# Mutating a minibinder against an LprI family lysozyme inhibitor

The surface this minibinder covers is mostly helical, with charged and polar side chains interspersed among nonpolar ones. It belongs to a lysozyme inhibitor LprI family protein from Pseudomonadota, which the 88-residue binder meets with strands and loops. All structures and binding outcomes here come from a predictive model, and none is measured in an assay.

Target: MKRLLWLLLMASSSSMALDCNNATTTLDMNECAAQEQQVVEARLNEVYRNVMKHLEGNEDHYPEVRAKLLEGQRAWIKFREADCEAQYILHQDGTMRNLVHIGCMQSHAEQRIKSLQAFIGSD

Starting binder: MRVIDIYVKNEEELERLKEEVKNRLRKYLLPSSPRNFNEFDGQDGFTFPIEAEGRRYLVPMTVFELDDDDDDDDDDDYLVRIRIMPLD

This is the structural model for those sequences.
């Protein structure tokens, strides 16, 4: 009974602190940046899926295009990881190390989206 | 920082992994972020701020789509990358 009252009070008092329009603490800035990066990652997956689906069509060369695109995506994942880890290590003694890594990951994803869209003529 | 890679064969296994990660992290969630449980429903990737043994971490889980061909018997459809980023 007292523990239930404790749980209700804590839930009502602390749950609404994060405001990404006014993030000022290091924790809040890191969490907001990571959430935005995850939105961009979801967009990347959507674009990649749409391109791969388009390449399931009846053109004779599409199977080979799909195979090379998959190979390229796997290589790009490895490249981005190494590139952004280098940025993280460069800043490892500072308070910005996580934001640098998150921003690097997001910037790469945004560029990859543009490259992928060229496969379906979105430009 | 620590990185854990998990190759996942299909969407059904991906959804099971997402729920397992959420369940394992739930007891470590910082009180200031309880709404993040609900914000991640229906998303492939998510990020959790946690505290364990007096240290704070940010734990992003990122999903990469790889092979989405339904007739592929041996290739994994997804790579799931879990990163543990110290905040201190």
């Amino acid at each position: 009974m007292k523990r239930l009252l404790w749980l209700l009070l804590m839930a009502s008092s602390s749950s609404m602190a994060l405001d990404c329009n006014n993030a000022t603490t290091t924790l809040d800035m890191n969490e907001c940046a990571a959430q935005e990066q995850q939105v961009v990652e979801a967009r990347l997956n959507e674009v990649y899926r749409n391109v791969m689906k388009h390449l399931e069509g009846n053109e004779d060369h599409y199977p080979e295009v799909r195979a090379k695109l998959l190979e390229g995506q796997r290589a790009w994942i490895k490249f981005r990881e190494a590139d952004c880890e280098a940025q993280y290590i460069l800043h490892q003694d500072g308070t910005m190390r996580n934001l640098v890594h998150i921003g690097c990951m997001q910037s790469h994803a945004e560029q990859r989206i543009k490259s992928l869209q060229a496969f379906i003529g979105s430009d | 920082m620590r990185v854990i890679d998990i190759y996942v064969k299909n969407e059904e296994e991906l959804e099971r992994l997402k729920e397992e990660v959420k369940n394992r992290l739930r007891k470590y969630l910082l009180p200031s972020s309880p709404r993040n449980f609900n914000e991640f429903d229906g998303q492939d990737g998510f990020t959790f701020p946690i505290e364990a043994e007096g240290r704070r971490y940010l734990v992003p889980m990122t999903v990469f789509e790889l092979d989405d061909d339904d007739d592929d018997d041996d290739d994994d459809d997804y790579l799931v990358r879990i990163r543990i980023m110290p905040l201190d």

Each step mutates the reference, the best design so far, and is compared with it.

## Step 1: P to L at position 31, F to W at 64, D to Y at 75, R to E at 83

How do two loop and two strand mutations fare together?

Result: Predicted binding is weaker, so the starting design remains the reference. Binder E83 loses arginine's salt bridge to target E81, a plausible cost, while W64 trades packing against target R80 for L44 and W76. Neither loop position has much contact.

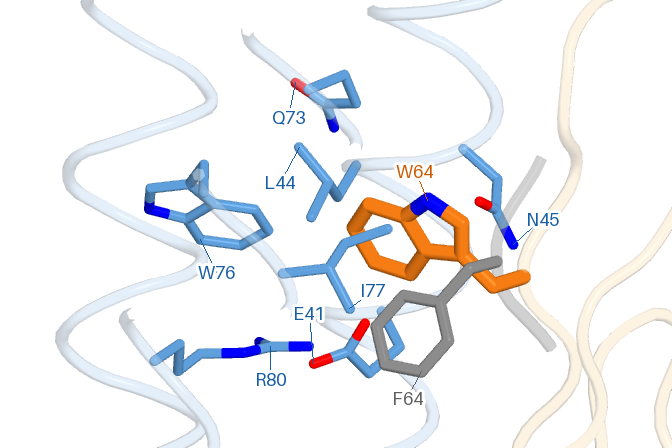
F to W at position 64 near target L44, W76 and I77, with the old side chain gray, the new orange and the target blue. Dashes in these pictures mark polar contacts in a single prediction; a bond that most other predictions lack is treated as absent in the text.

## Step 2: G to M at position 45, R to Q at 81

What follows from adding a side chain to strand 2 and removing a charge from strand 4?

Result: The pair is computed to be favorable and is carried forward. Where glycine only grazes target Q38, methionine lies against Q37, Q38 and E41, probably covering their nonpolar stems. Binder Q81 replaces a salt bridge to target E81 with a hydrogen bond. Either mutation could account for the gain.

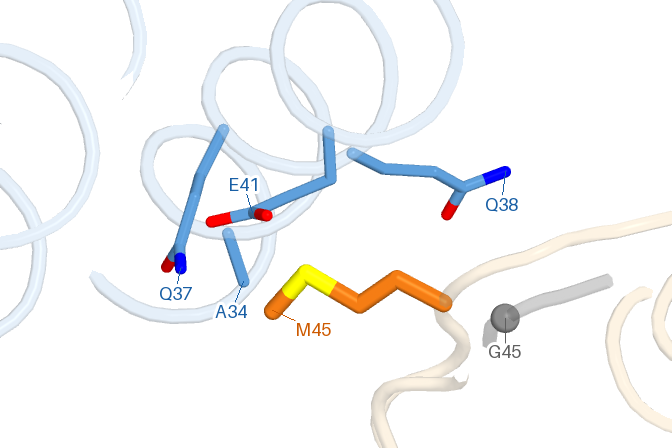
G to M at position 45, with target Q37, Q38 and E41.

## Step 3: V to Y at position 63, D to M at 68

Do a strand aromatic and a nonpolar loop residue matter?

Result: The prediction is essentially unchanged, and the reference stays. Position 63 bonds to target N45 through its backbone with either side chain. Binder M68 gives up both a salt bridge to target R66 and a repulsion from E56, which may cancel.

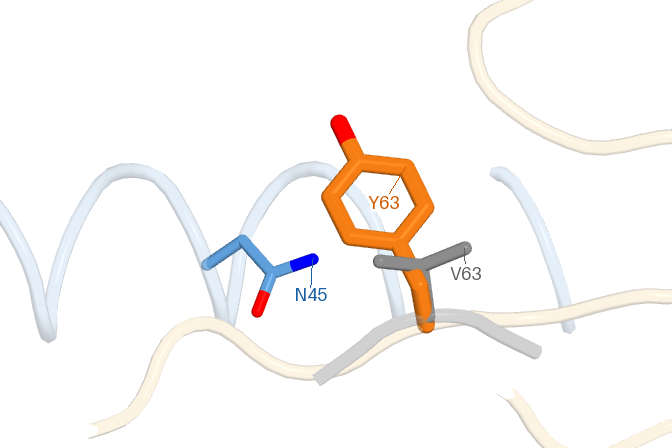
V to Y at position 63, beside target N45.

## Step 4: L to F at position 58, F to Y at 64, E to L at 65, D to E at 75

What comes of reworking strand 3 and lengthening a loop acid?

Result: This design comes out ahead in the prediction and becomes the reference. Binder F58 extends its packing from target N30 to E31 and I102. Y64 stays against target I77 and R80 and adds a hydrogen bond to R80. L65 surrenders a salt bridge to target R49 but rests against Y48 and R49, suggesting that nonpolar contact can replace charge pairing here. Binder E75 makes only glancing contact. No single contribution is isolated.

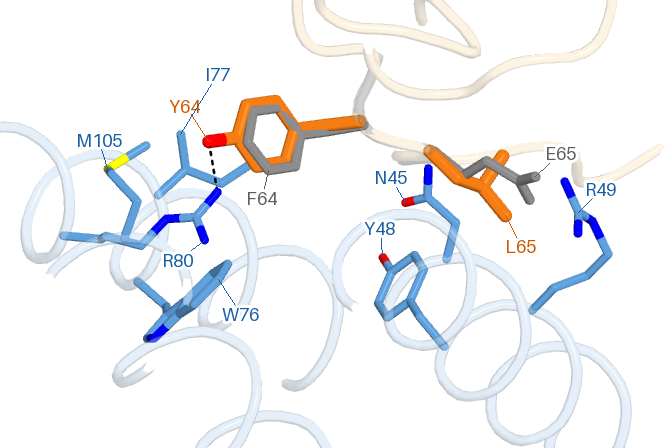
F to Y at position 64 and E to L at 65, with target Y48, R49, I77 and R80.

## Step 5: P to T at position 34, D to L at 44, F to W at 58, E to Y at 75

How does a larger ring fare alongside three loop mutations?

Result: The predicted effect is negative, and the set is dropped. Binder L44 cannot make aspartate's hydrogen bond to target N45. W58 reaches target A34 but leaves N30 and E31. Either loss may matter, while positions 34 and 75 scarcely meet the target.

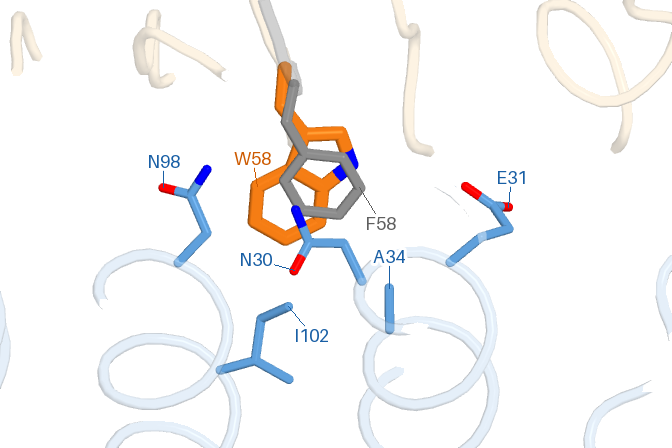
F to W at position 58, with target N30, E31, A34 and I102.

## Step 6: T to I at position 62, R to Y at 83

What does making two strand residues less polar do?

Result: Predicted binding is stronger, and both mutations join the reference. Binder Y83 exchanges the salt bridge to target E81 for packing against H101 and M105, surfaces that plausibly suit a ring. I62 touches target E41 as threonine does, though it may share the credit.

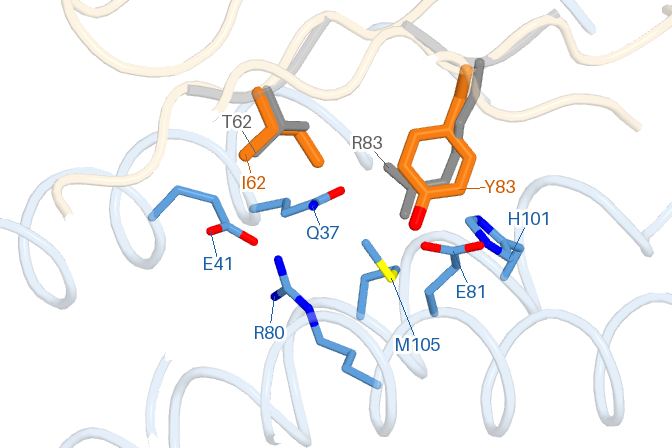
R to Y at position 83 and T to I at 62, with target E41, E81, H101 and M105.

## Step 7: D to E at position 5, P to Q at 60

Do a longer acid and a new amide make a difference?

Result: The predicted effect is neutral, so neither is kept. Binder E5, like aspartate, pairs with target K78 while sitting near the like-charged E81. Q60 gains a hydrogen bond to target Q37, perhaps offset by losses elsewhere, including binder T47's bond to target E31.

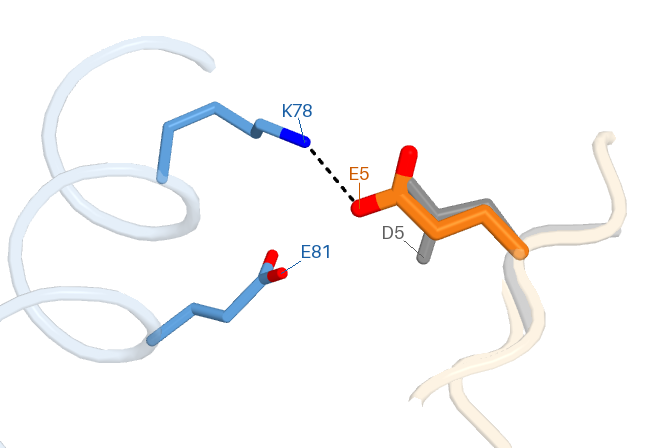
D to E at position 5, with target K78 and E81.

## Step 8: Y to W at position 7, P to Q at 60

What if that glutamine accompanies a larger ring on strand 1?

Result: The design comes out level in the prediction and is set aside. Neither ring at position 7 holds a contact. Binder Q60 again bonds to target Q37, and again binder T47 and I62 lose contacts.

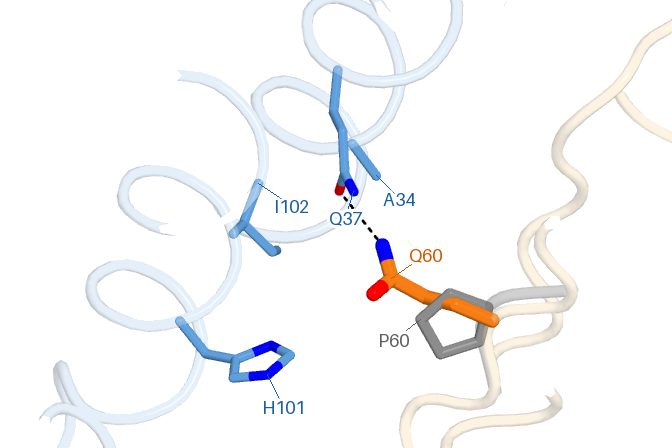
P to Q at position 60, with target A34 and Q37.

## Step 9: Y to W at position 7, D to Q at 77

How does the same tryptophan fare with one less acid on strand 4?

Result: Predicted binding hardly moves, leaving the reference in place. Binder W7 only brushes target R74, and position 77 has no lasting contact before or after.

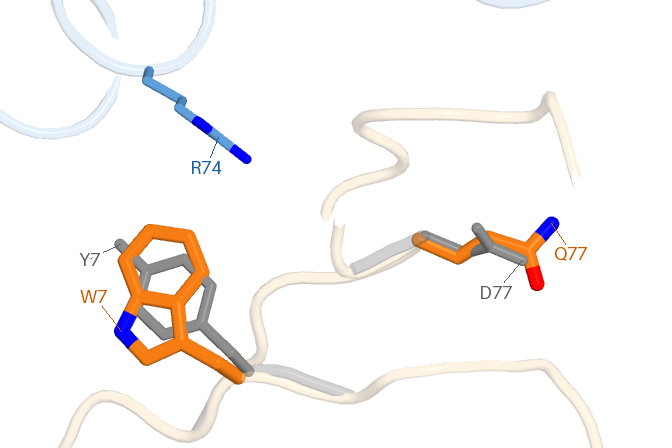
Y to W at position 7 and D to Q at 77, with target R74.

## Step 10: D to E at position 5, V to P at 8

What happens when both mutations fall in strand 1?

Result: The pair is computed to be neutral and is not retained. Binder E5 keeps the same charged neighbors, target K78 and E81. Position 8 stays off the interface, and although proline often disrupts strands, no net penalty appears.

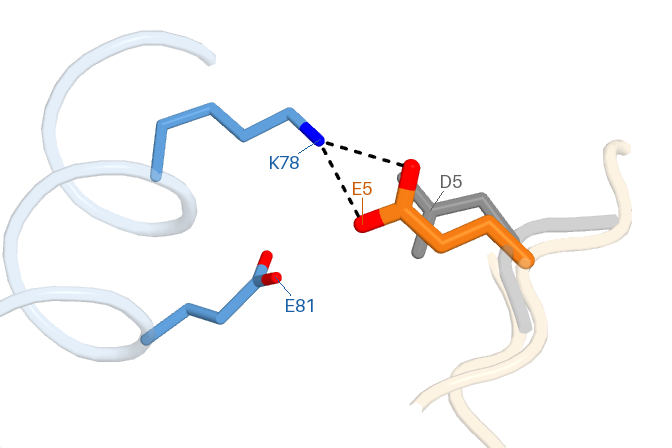
D to E at position 5, beside target K78 and E81.

## Step 11: M to R at position 45, L to M at 65, L to Y at 66, D to S at 88

What follows from replacing three nonpolar residues and the terminal acid?

Result: Predicted binding is far weaker, and the reference stands. Binder R45 touches target Q35 in place of methionine's A34, Q37 and Q38. M65 and Y66 lose the backbone hydrogen bonds to target N45 and Y48, and binder D67 loses its salt bridge to target R66. Disturbing several anchors at once may explain the large drop, despite a new backbone bond from S88 to target R97.

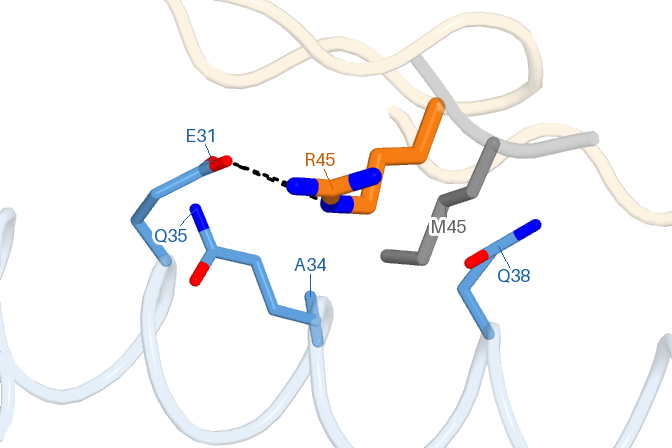
M to R at position 45, with the old binder overlaid on the new pose, near target A34, Q35 and Q38.

## Step 12: D to E at position 5, P to A at 49, F to L at 58, Y to F at 78

What does one mutation in each strand do?

Result: The prediction shows little change, and none is adopted. Binder A49 loosens its contact with target L27, and L58 retains only target N30, suggesting that phenylalanine is not essential there. Position 5 keeps its partners, and position 78 has none.

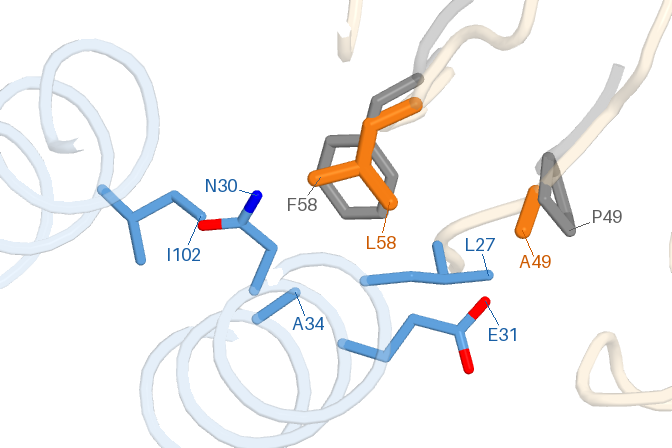
F to L at position 58 and P to A at 49, with target L27, N30 and I102.

## Step 13: D to Y at position 5, Y to D at 64

What if an acid and an aromatic trade places?

Result: The swap is computed to be unfavorable and is discarded. Binder D64 forms a salt bridge with target R80, but no longer packs against it and brings a negative charge near target E41. That may outweigh Y5's packing against target K78 and E81, though the two effects cannot be separated.

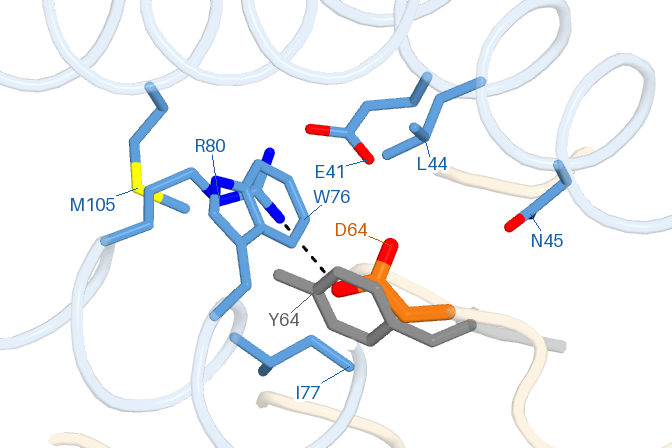
Y to D at position 64, with target E41, I77 and R80.

## Step 14: T to A at position 47, Y to H at 83

Do two smaller strand side chains change anything?

Result: Predicted binding is about the same, so the reference holds. Binder A47 loses the hydrogen bond to target E31, while H83 keeps target H101 but not M105. That bond seems dispensable, and a smaller ring may suffice.

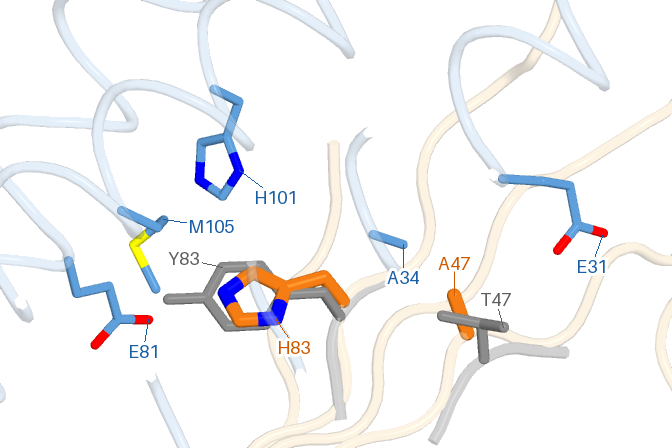
Y to H at position 83 and T to A at 47, with target E31, H101 and M105.

## Step 15: R to D at position 35, D to S at 68

What comes of reversing one loop charge and removing another?

Result: The design ties with the reference in the prediction and does not replace it. Binder D35 loses arginine's salt bridge to target D28 and its packing against L18 and E31. S68 removes a repulsion from target E56. The effects may cancel, or both may be small.

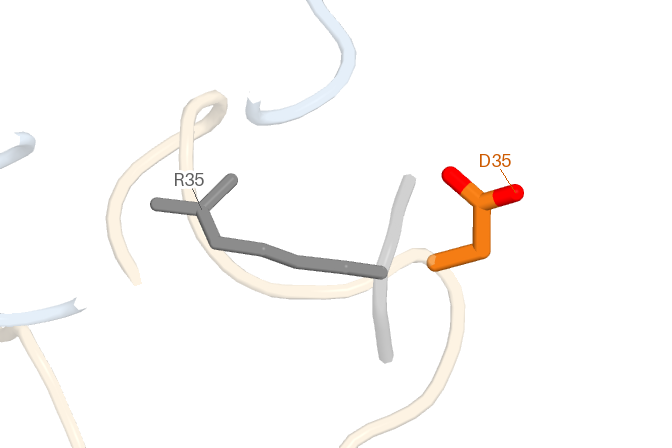
R to D at position 35, with the old binder overlaid on the new pose and no target residue near enough to draw.

## Step 16: L to P at position 65, E to T at 75, Y to A at 83, D to F at 88

How do proline and alanine in the strands fare with two loop mutations?

Result: The set comes out behind in the prediction and is dropped. Binder P65, lacking an amide hydrogen, loses the backbone bond to target N45. A83 no longer reaches target H101 or M105, and T75 loses a salt bridge to target R74. New packing by F88 against target G94 and T95 apparently cannot compensate.

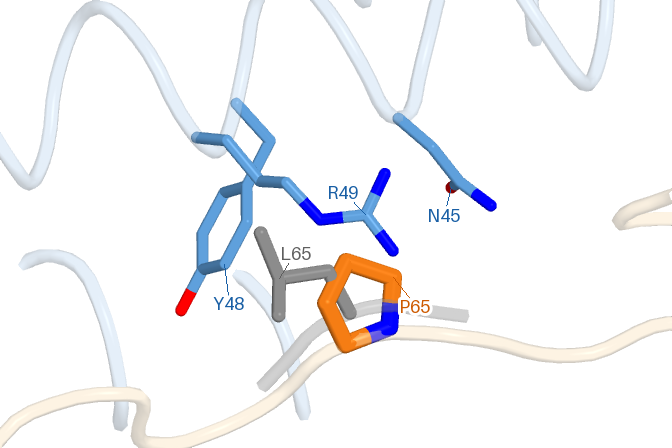
L to P at position 65, with target N45, Y48 and R49.

## Which design leads overall?

The design from step 6 does, with far stronger predicted binding than the start. It carries M45, F58, I62, Y64, L65, E75, Q81 and Y83.

Final binder: MRVIDIYVKNEEELERLKEEVKNRLRKYLLPSSPRNFNEFDGQDMFTFPIEAEGRRYFVPMIVYLLDDDDDDDDEDDYLVQIYIMPLD

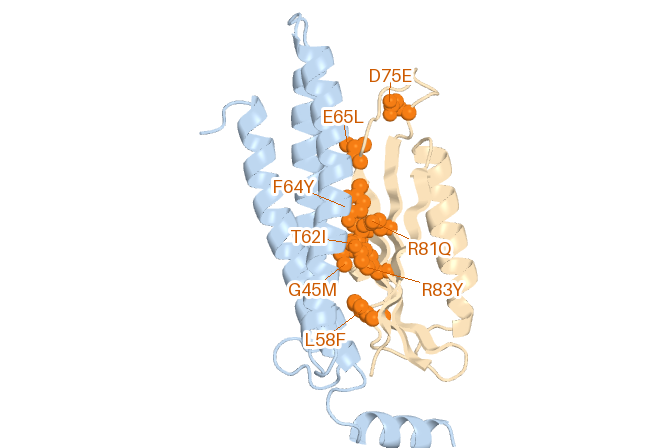
The final complex, with the target pale blue, the binder pale orange and side chains that differ from the start as orange spheres.

## What does this target want from a binder?

The predictions favor nonpolar and aromatic packing around a binder segment, positions 63 to 66, whose backbone bonds to target N45 and Y48. Because the mutations come in groups, each preference is an inference.

The favored side chains are methionine at binder position 45, against target A34, Q37 and Q38; tyrosine at 64, against target I77 and R80; leucine at 65, against target Y48 and R49; and a tyrosine or histidine ring at 83, against target H101. Position 58 appears to accept phenylalanine or leucine, and binder I62 and Q81 accompany predicted gains. Several salt bridges seem replaceable.

The predictions argue against sets that put arginine at binder position 45, acids at 64 or 83, tryptophan at 58 or 64, proline at 65 or alanine at 83, or that break hydrogen bonds to target N45.